# Designing a nanobody against an N-acetyltransferase

The target is an N-acetyltransferase from an Alphaproteobacteria bacterium.

Target sequence: MFTIRDASLSEIMKAHALVPEFGEGGDVDFAGRLSGTTSLSIIGLAGDAVAGYAVCYLKDNCTAYIWMVGTLPDYRRQGVYQQLFTHIHAWAVGQGATRLVLKTRNNKRHMLAWLVKNDFLFTEIEPQDDISQNRILTEKLI

Starting nanobody, numbered sequentially along the chain: QVQLQESGGGLVQPGGSLRLSCAASGTDISKFYGGWYRQAPGKERELVASIISYSPPKYAESVEGRFTISRDNVKNTLYLQMNSLKPEDTAMYYCRDLLRDSWGQGTQVTVSS

Co-folded model of the target and the binder:
Amino acid sequence: MFTIRDASLSEIMKAHALVPEFGEGGDVDFAGRLSGTTSLSIIGLAGDAVAGYAVCYLKDNCTAYIWMVGTLPDYRRQGVYQQLFTHIHAWAVGQGATRLVLKTRNNKRHMLAWLVKNDFLFTEIEPQDDISQNRILTEKLI
Amino acid sequence: QVQLQESGGGLVQPGGSLRLSCAASGTDISKFYGGWYRQAPGKERELVASIISYSPPKYAESVEGRFTISRDNVKNTLYLQMNSLKPEDTAMYYCRDLLRDSWGQGTQVTVSS
């Protein structure tokens, strides 16, 4: 059982730091990216433990962009991502958005499988030198 | 189970005001992803205003500056304050819980001289 709630940028940054895959990337400028946007920042908790987080913002009046989503390994495939997504979907509908967009890498096989299962359509591939790193652009009409 | 009950509709002259209420049970209004929708005769339901605990309220352009969505956590109630009403605002108004996709029964607002 997970609790989903609003999160501050500091809580998001702490949750982001707990996801091992993201520790291999560069610094993420959450404040800069979200400046001037209508956004959603949420955290998923198992009791007091961080299980996952998400950050989304409106790209325009019609398009809600799921910018960051992460789940901790111990909580994967236990429904925390689905609960985060339920909140994202409700937020986007409430903002008047008509589509959700998300971009992920080709090697994120669990995420890609989840996207297919949940009616996201793959709209474009941004090629990389390594095929496993190709960016897969996706959307879901809402 | 979520139950939503709208009230506060009625007949009002152009330029008048009404406050709609949506009493909620089975959900916590303080964490509510909620919206007011309206449906005029022969039209589809359209989003009028939404309130999401994490974001500023959102309004349809046709009502911005005239309508205000709010909530009372003590009474577990969502409100829509409607000012400067126009005949074009005539519709059945519905409350919606966006997380559970639950609707109230609606309350009629009629703006007529």
């Amino acid at each position: 059982m997970f609790t989903i709630r609003d999160a501050s940028l500091s809580e998001i940054m702490k949750a982001h730091a707990l996801v091992p895959e993201f520790g291999e990337g560069g610094d993420v400028d959450f404040a800069g990216r979200l400046s001037g946007t209508t956004s959603l920042s949420i955290i998923g908790l198992a009791g007091d433990a961080v299980a996952g987080y998400a950050v989304c913002y409106l790209k325009d009046n019609c398009t809600a962009y799921i910018w960051m989503v992460g789940t901790l390994p111990d909580y994967r495939r236990q429904g925390v991502y689905q609960q985060l997504f339920t909140h994202i979907h409700a937020w986007a509908v409430g903002q008047g958005a008509t589509r959700l967009v998300l971009k992920t890498r080709n090697n994120k096989r669990h995420m890609l499988a989840w996207l297919v299962k949940n009616d996201f359509l793959f709209t474009e591939i941004e090629p990389q030198d390594d095929i496993s790193q190709n960016r897969i652009l996706t959307e879901k009409l809402i | 189970q979520v139950q939503l009950q709208e009230s506060g509709g009625g007949l009002v002259q152009p330029g008048g005001s009404l406050r709609l209420s949506c009493a909620a049970s089975g959900t916590d209004i303080s964490k509510f992803y909620g919206g007011w929708y309206r449906q005029a005769p022969g039209k589809e339901r359209e989003l009028v205003a939404s309130i999401i605990s994490y974001s500023p309220p959102k309004y349809a352009e046709s009502v911005e500056g005239r309508f205000t969505i709010s909530r009372d956590n003590v009474k577990n109630t969502l409100y829509l304050q409607m000012n400067s009403l126009k005949p074009e605002d005539t519709a059945m108004y519905y409350c919606r819980d966006l997380l559970r996709d639950s609707w109230g029964q609606g309350t009629q607002v009629t703006v007529s001289s």

All structures and binding effects here are computed predictions, and none has been tested experimentally.

## The CDR1 and CDR2 loops

How does Phe32→Arg + Ile52→Leu compare with the starting binder? Phe32, in CDR1, has no stable contact, while Ile52, in CDR2, rests against target Trp91 and Gly94. The candidate is predicted to outperform the start and becomes the baseline, the design that later candidates build on. Arg32 grazes target Ile4, Arg5 and His87, and Leu52 lies against Gly94 and Gln95. Arginine's reach or leucine's different branching could explain the gain.

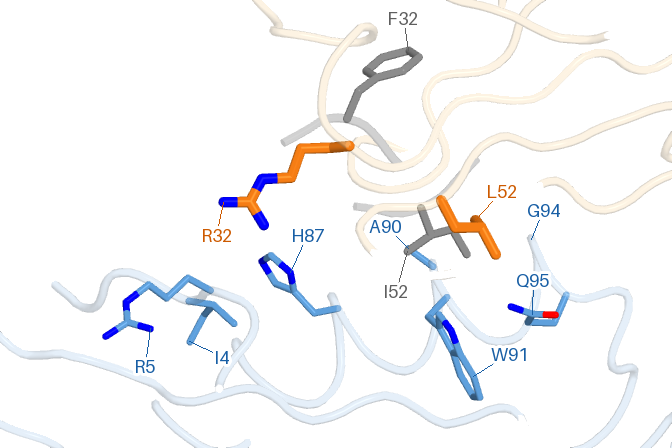
Phe32→Arg + Ile52→Leu near target Ile4, Arg5, His87, Gly94 and Gln95, with old side chains gray, new ones orange and target residues blue. Dashes in these pictures mark polar contacts in a single prediction; only those that persist from model to model count as bonds in the text.

Would the binder do better or worse after Ser50→Glu + Leu52→Phe? Both sit by the end of a target helix, where Ser50 hydrogen-bonds to the Gly94 backbone and Leu52 touches Gly94 and Gln95. Far worse, the model predicts, and the pair is dropped. No reliable binding arrangement emerges. Both replacements are larger, so crowding is plausible, as is the cost of burying a charge.

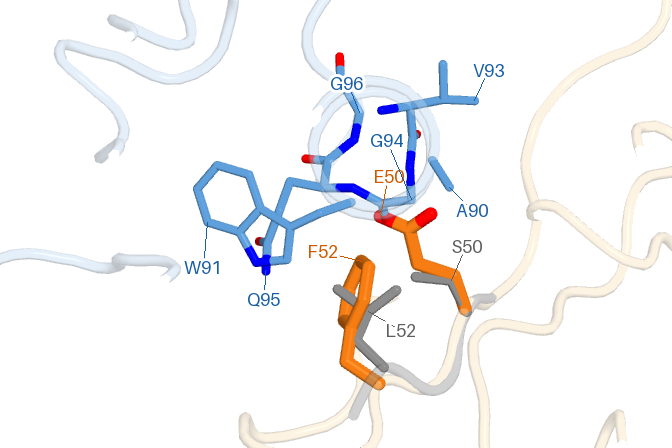
Ser50→Glu + Leu52→Phe overlaid on the baseline pose, near target Gly94 and Gln95.

Does Lys31→Phe help or harm? This CDR1 lysine has no lasting contact with the target. The mutation helps greatly in the prediction and joins the baseline. Phe31 makes no lasting contact either, although the binder's framework residue Leu47 now meets target Gly94. The contacts hardly explain so large a gain, which may come indirectly through the loop's shape.

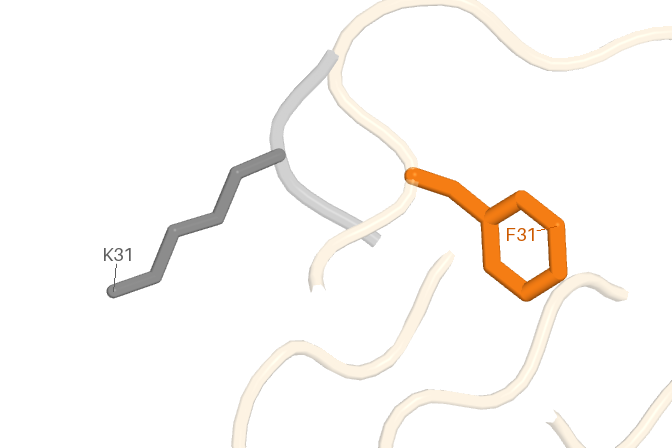
Lys31→Phe, with the old binder overlaid on the new pose and no target residue close enough to draw.

## Around target His87 and Trp91

Where does Tyr33→Asn + Ser55→Phe stand against the baseline? The binder's Tyr33 lies across target His87, Ala90 and Trp91, and Ser55 hydrogen-bonds to Trp91. The candidate's predicted affinity falls far short, and the model cannot place it with confidence. Trading away both a broad ring and a hydrogen-bonding group may strip this helix face of its partners. Neither mutation is kept.

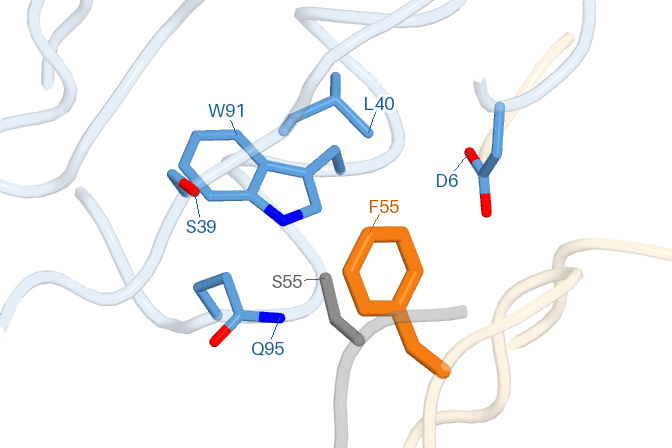
Ser55→Phe, one of the two mutations, near target Ser39, Trp91 and Gln95.

Is binding stronger or weaker with Tyr33→Phe alone? This removes just the hydroxyl from the ring covering target His87, Ala90 and Trp91. Weaker, by the prediction, so tyrosine stays. Phe33 touches the same residues, and binder Arg32 gains a hydrogen bond to His87. However, the binder's Leu47 loses Gly94, Leu52 loses a contact it has by now made with Trp91, and Ser53 loses a hydrogen bond to Asp6. The hydroxyl may help seat the whole binder.

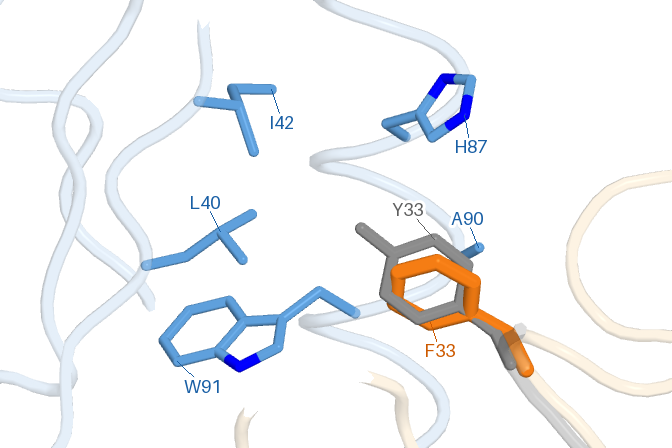
Tyr33→Phe beside target His87, Ala90 and Trp91.

What about Tyr33→Phe + Leu52→Thr: help or harm? Tyr33 covers target His87, Ala90 and Trp91, and Leu52 spans Trp91, Gly94 and Gln95. The pair is expected to harm binding and is set aside. Phe33 slips off Trp91, Thr52 makes no stable contact, and binder Leu47 and Ser53 again lose their partners. Binder Tyr54 picks up target Leu40, Ile42 and a hydrogen bond to His87, apparently too little compensation. Threonine may be too short, though Tyr33→Phe already costs something alone.

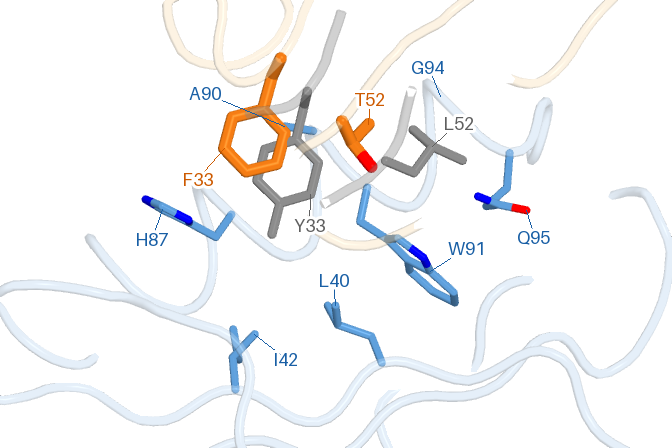
Tyr33→Phe + Leu52→Thr near target His87, Ala90, Trp91, Gly94 and Gln95.

How does Leu52→Asp + Ser55→Asp measure up? Both CDR2 residues meet target Trp91, leucine through nonpolar contact and serine through a hydrogen bond. Computed binding is far poorer than the baseline's, with no trustworthy pose, and both are discarded. Two neighboring carboxylates probably repel each other and give up water for a surface with no positive charge to reward them.

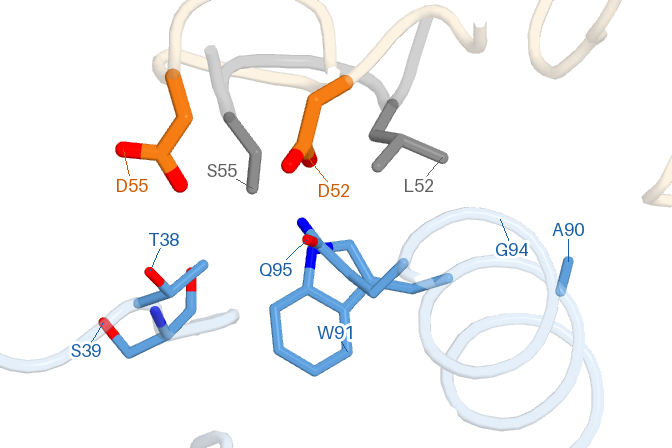
Leu52→Asp + Ser55→Asp overlaid on the baseline pose, near target Trp91, Gly94 and Gln95.

## CDR3 and Lys58 along the target helix

Would the nanobody hold on more or less tightly after Leu99→Pro? Leu99, in CDR3, nestles against target Thr86, His87 and Ala90. Much less tightly, according to the model, so leucine remains. The complex no longer takes a dependable shape. Proline lacks leucine's reach and constrains the backbone, so it may both remove a hydrophobic contact and bend the loop.

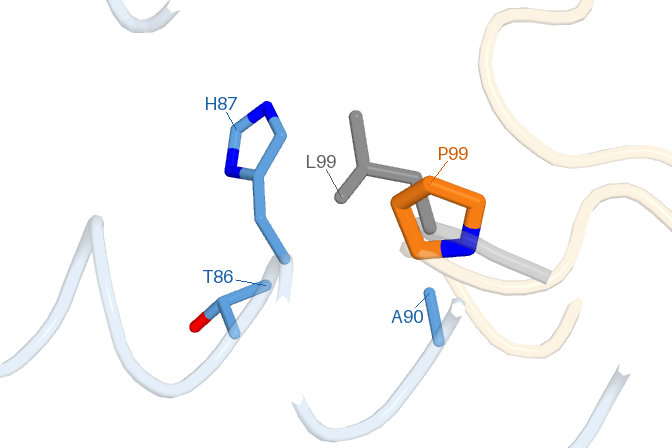
Leu99→Pro overlaid on the baseline pose, beside target Thr86, His87 and Ala90.

Is Lys58→Tyr + Leu98→Val a help or a hindrance? Lys58, in CDR2, leans on target Gln95, and Leu98, in CDR3, covers Ala90 and Val93. The pair is a severe predicted hindrance and is not carried forward. The binder's placement becomes uncertain. Valine may not reach the helix, or tyrosine may fit badly beside Gln95; this pair cannot tell us which.

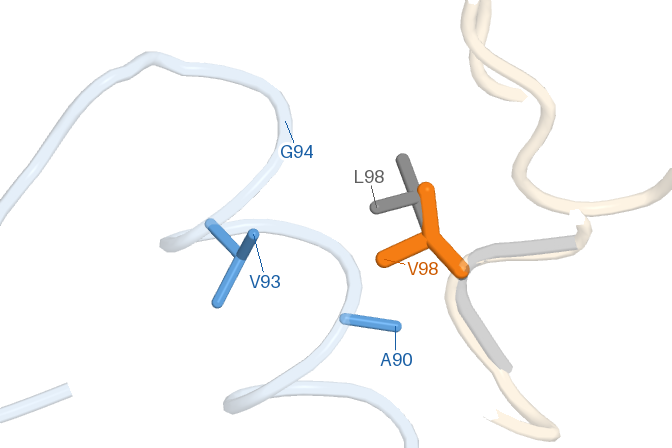
Leu98→Val, one of the two mutations, overlaid on the baseline pose near target Ala90 and Val93.

How does Lys58→Ser compare, changing only the residue that leans on target Gln95? It falls short of the baseline in predicted affinity, and lysine is retained. Ser58 only brushes Gly94 and Gln95, which suggests that lysine's long, flexible chain is useful for bridging the gap.

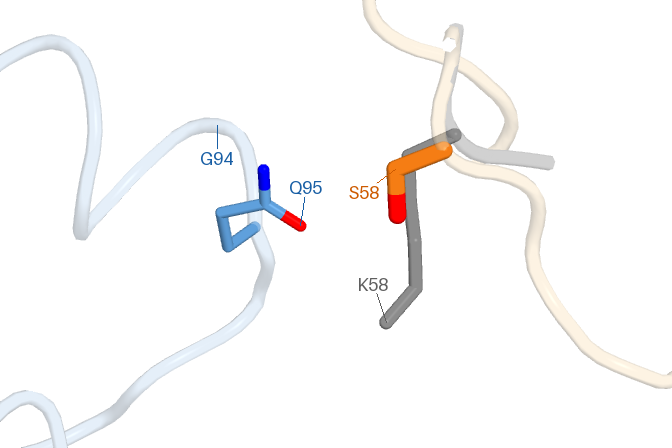
Lys58→Ser beside target Gly94 and Gln95.

## The target's strands and neighboring helix

Does the binder fare better or worse with Ile29→Asn + Ser55→Asn? Ile29, in CDR1, has no regular partner on the target, and Ser55 hydrogen-bonds to Trp91. Better, the model says, and both enter the baseline. Asn55 keeps the Trp91 bond and adds bonds to target Gln95 and the Ser39 backbone, while binder Leu47 leaves Gly94. An amide both donates and accepts hydrogen bonds, which seems to suit this polar spot. Asn29 makes no stable contact, but an indirect contribution cannot be excluded.

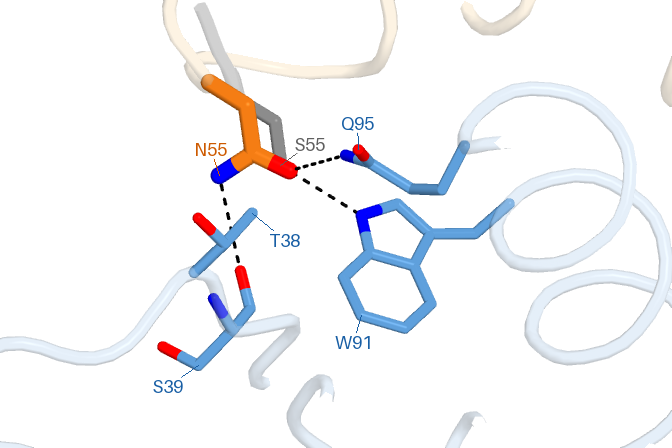
Ser55→Asn, one of the two mutations, among target Ser39, Trp91 and Gln95.

Does Leu98→Ser help or hurt, given that this leucine covers target Ala90 and Val93? It hurts badly in the prediction and is rejected. Ser98 retains Ala90 but loses Val93, and the hydrogen bonds from binder Tyr33 to His87, present in the current baseline, and from Asn55 to Gln95 disappear. A full-length hydrophobic side chain here probably steadies the wider interface.

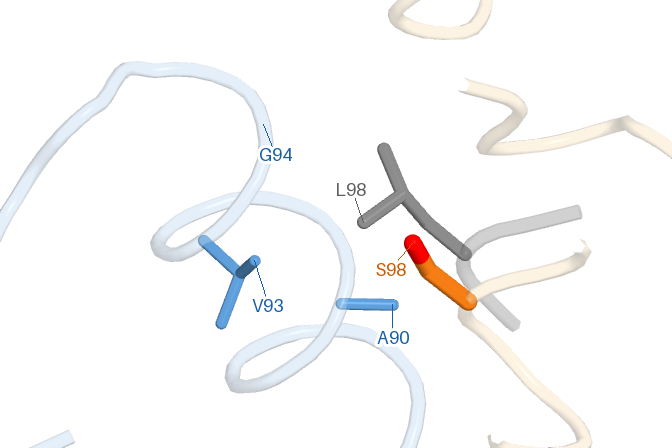
Leu98→Ser beside target Ala90 and Val93.

How does Arg32→Tyr + Tyr54→Glu rate against the baseline? Binder Arg32 now forms a salt bridge with target Asp6, hydrogen-bonds to the Ile4 backbone and touches Arg5 and His87, while Tyr54 rests on Asp6. The predicted affinities match closely, so the baseline stands. Tyr32 hydrogen-bonds to Asp6, and Glu54 touches it and forms a backbone hydrogen bond, despite bringing like charges together. The new bonds may offset the lost salt bridge and the repulsion.

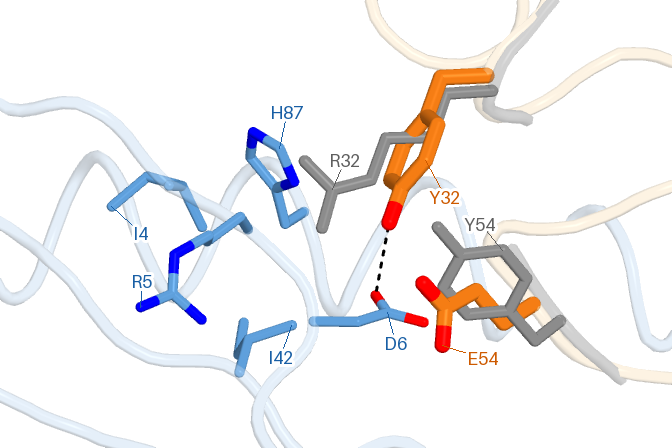
Arg32→Tyr + Tyr54→Glu near target Ile4, Arg5, Asp6 and His87.

## The loops across the binding face

Will binding be better or worse after Asp101→Asn, at a CDR3 position with no persistent target contact? Neither: it is predicted to be similar, and the baseline keeps aspartate. Asn101 does not engage the target either, so this charge probably matters little to the interface.

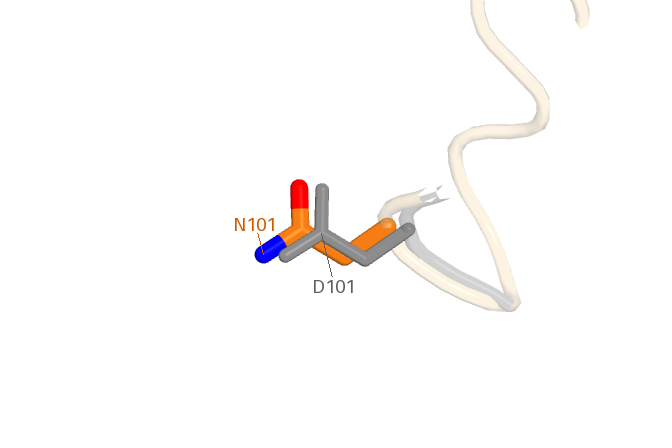
Asp101→Asn, with no target residue close enough to draw.

Does Arg32→Ser + Asn55→Glu aid or impair binding? Arg32 engages target Ile4, Arg5, Asp6 and His87, while Asn55 bonds to Ser39, Trp91 and Gln95. The pair impairs modeled binding heavily and is dropped. Ser32 loses hold of the target, and Glu55 keeps Trp91 and Gln95 but not Ser39. Binder Lys58 gains a hydrogen bond to Gln95, while Tyr33 loses its bond to His87. Serine is probably too short, and glutamate cannot donate to a backbone carbonyl, so either could contribute.

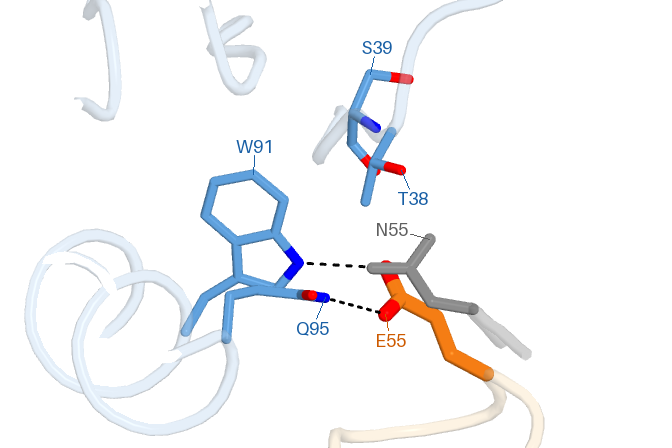
Asn55→Glu, one of the two mutations, near target Ser39, Trp91 and Gln95.

How does Leu52→Phe compare on its own, replacing the leucine against target Trp91, Gly94 and Gln95? It comes out about level in predicted affinity, and leucine stays. Phe52 covers the same residues. Binder Leu47 regains Gly94, but Tyr54 loses Asp6 and Asn55 loses its Gln95 bond. There seems to be room for a ring, which points to Ser50→Glu as the trouble in the earlier pairing, although the baseline has since changed.

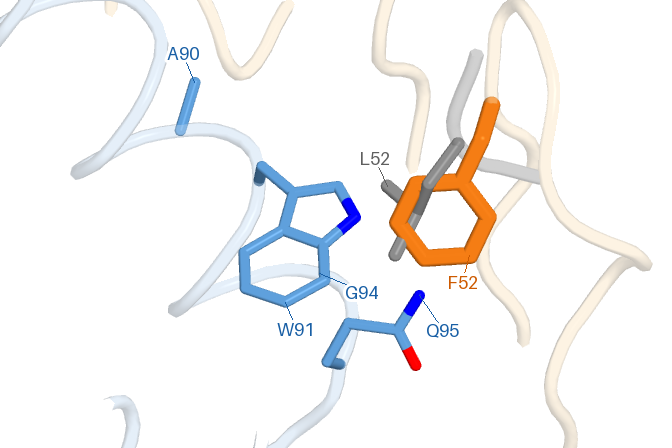
Leu52→Phe beside target Trp91, Gly94 and Gln95.

Would Tyr33→Met + Asn55→Ile bind better or worse? Tyr33 hydrogen-bonds to target His87 and lies across His87, Ala90 and Trp91, while Asn55 links Ser39, Trp91 and Gln95. Far worse, in the prediction, and neither is adopted. The model finds no convincing complex. These nonpolar side chains cannot reproduce the hydrogen bonds, so greasiness alone is probably not enough.

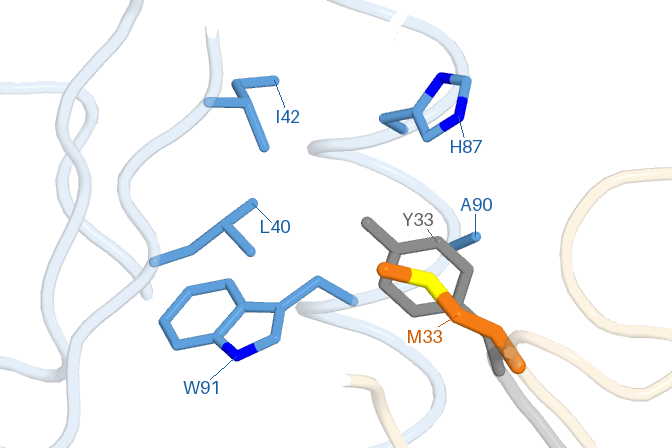
Tyr33→Met, one of the two mutations, near target His87, Ala90 and Trp91.

Does Tyr33→Glu + Asn55→Gly help or harm? It replaces the same ring over target His87, Ala90 and Trp91, and the amide bonded to Ser39, Trp91 and Gln95. The predicted harm is large, so the baseline is unchanged. No pose can be trusted. Glutamate likely suits the largely nonpolar patch poorly, and glycine has no side chain to bond with, though their effects cannot be separated.

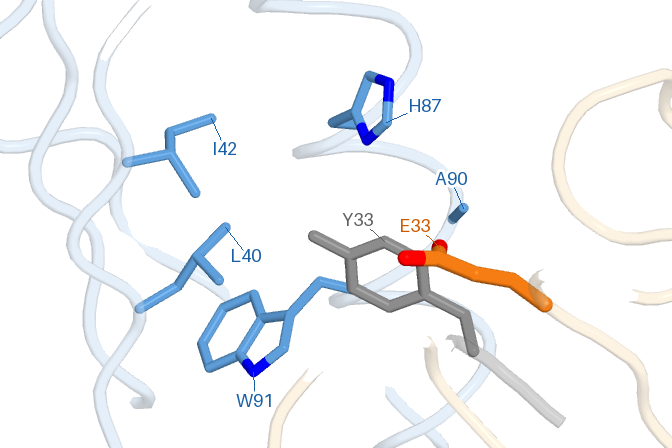
Tyr33→Glu, one of the two mutations, near target His87, Ala90 and Trp91.

## What this target wants from a binder

The best design carries Ile29→Asn + Lys31→Phe + Phe32→Arg + Ile52→Leu + Ser55→Asn. It is predicted to bind far better than the start, with a confidently modeled interface.

Final sequence: QVQLQESGGGLVQPGGSLRLSCAASGTDNSFRYGGWYRQAPGKERELVASILSYNPPKYAESVEGRFTISRDNVKNTLYLQMNSLKPEDTAMYYCRDLLRDSWGQGTQVTVSS

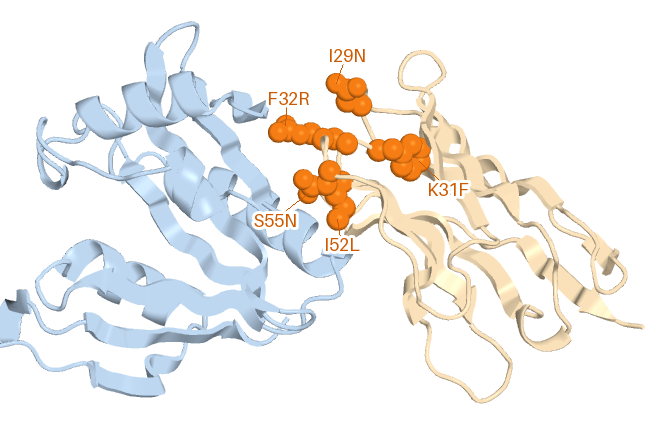
The final complex, with the target pale blue, the binder pale orange and the side chains that differ from the start as orange spheres.

The predictions favor broad coverage of the target helix from Thr86 to Gln95. On the binder, that means tyrosine at 33, hydroxyl included, leucines at 98 and 99, and a sizable hydrophobe at 52, where leucine and phenylalanine do about equally well.

Around that core, they favor polar side chains of the right length: a small serine at binder position 50 for the target's Gly94 backbone, asparagine at 55 for Ser39, Trp91 and Gln95, and lysine at 58 for Gln95. Binder position 32 seems to need enough reach to bond with target Asp6, which Ser53 and Tyr54 also engage. Phe31 is worth keeping despite its lack of direct contact, while aspartate and asparagine serve similarly at 101.

The predictions argue against shortening binder residues 58 or 98, putting proline at 99, or replacing Tyr33. Acidic residues at 33, 50, 52 and 55 also look risky, although each was tried only alongside another mutation.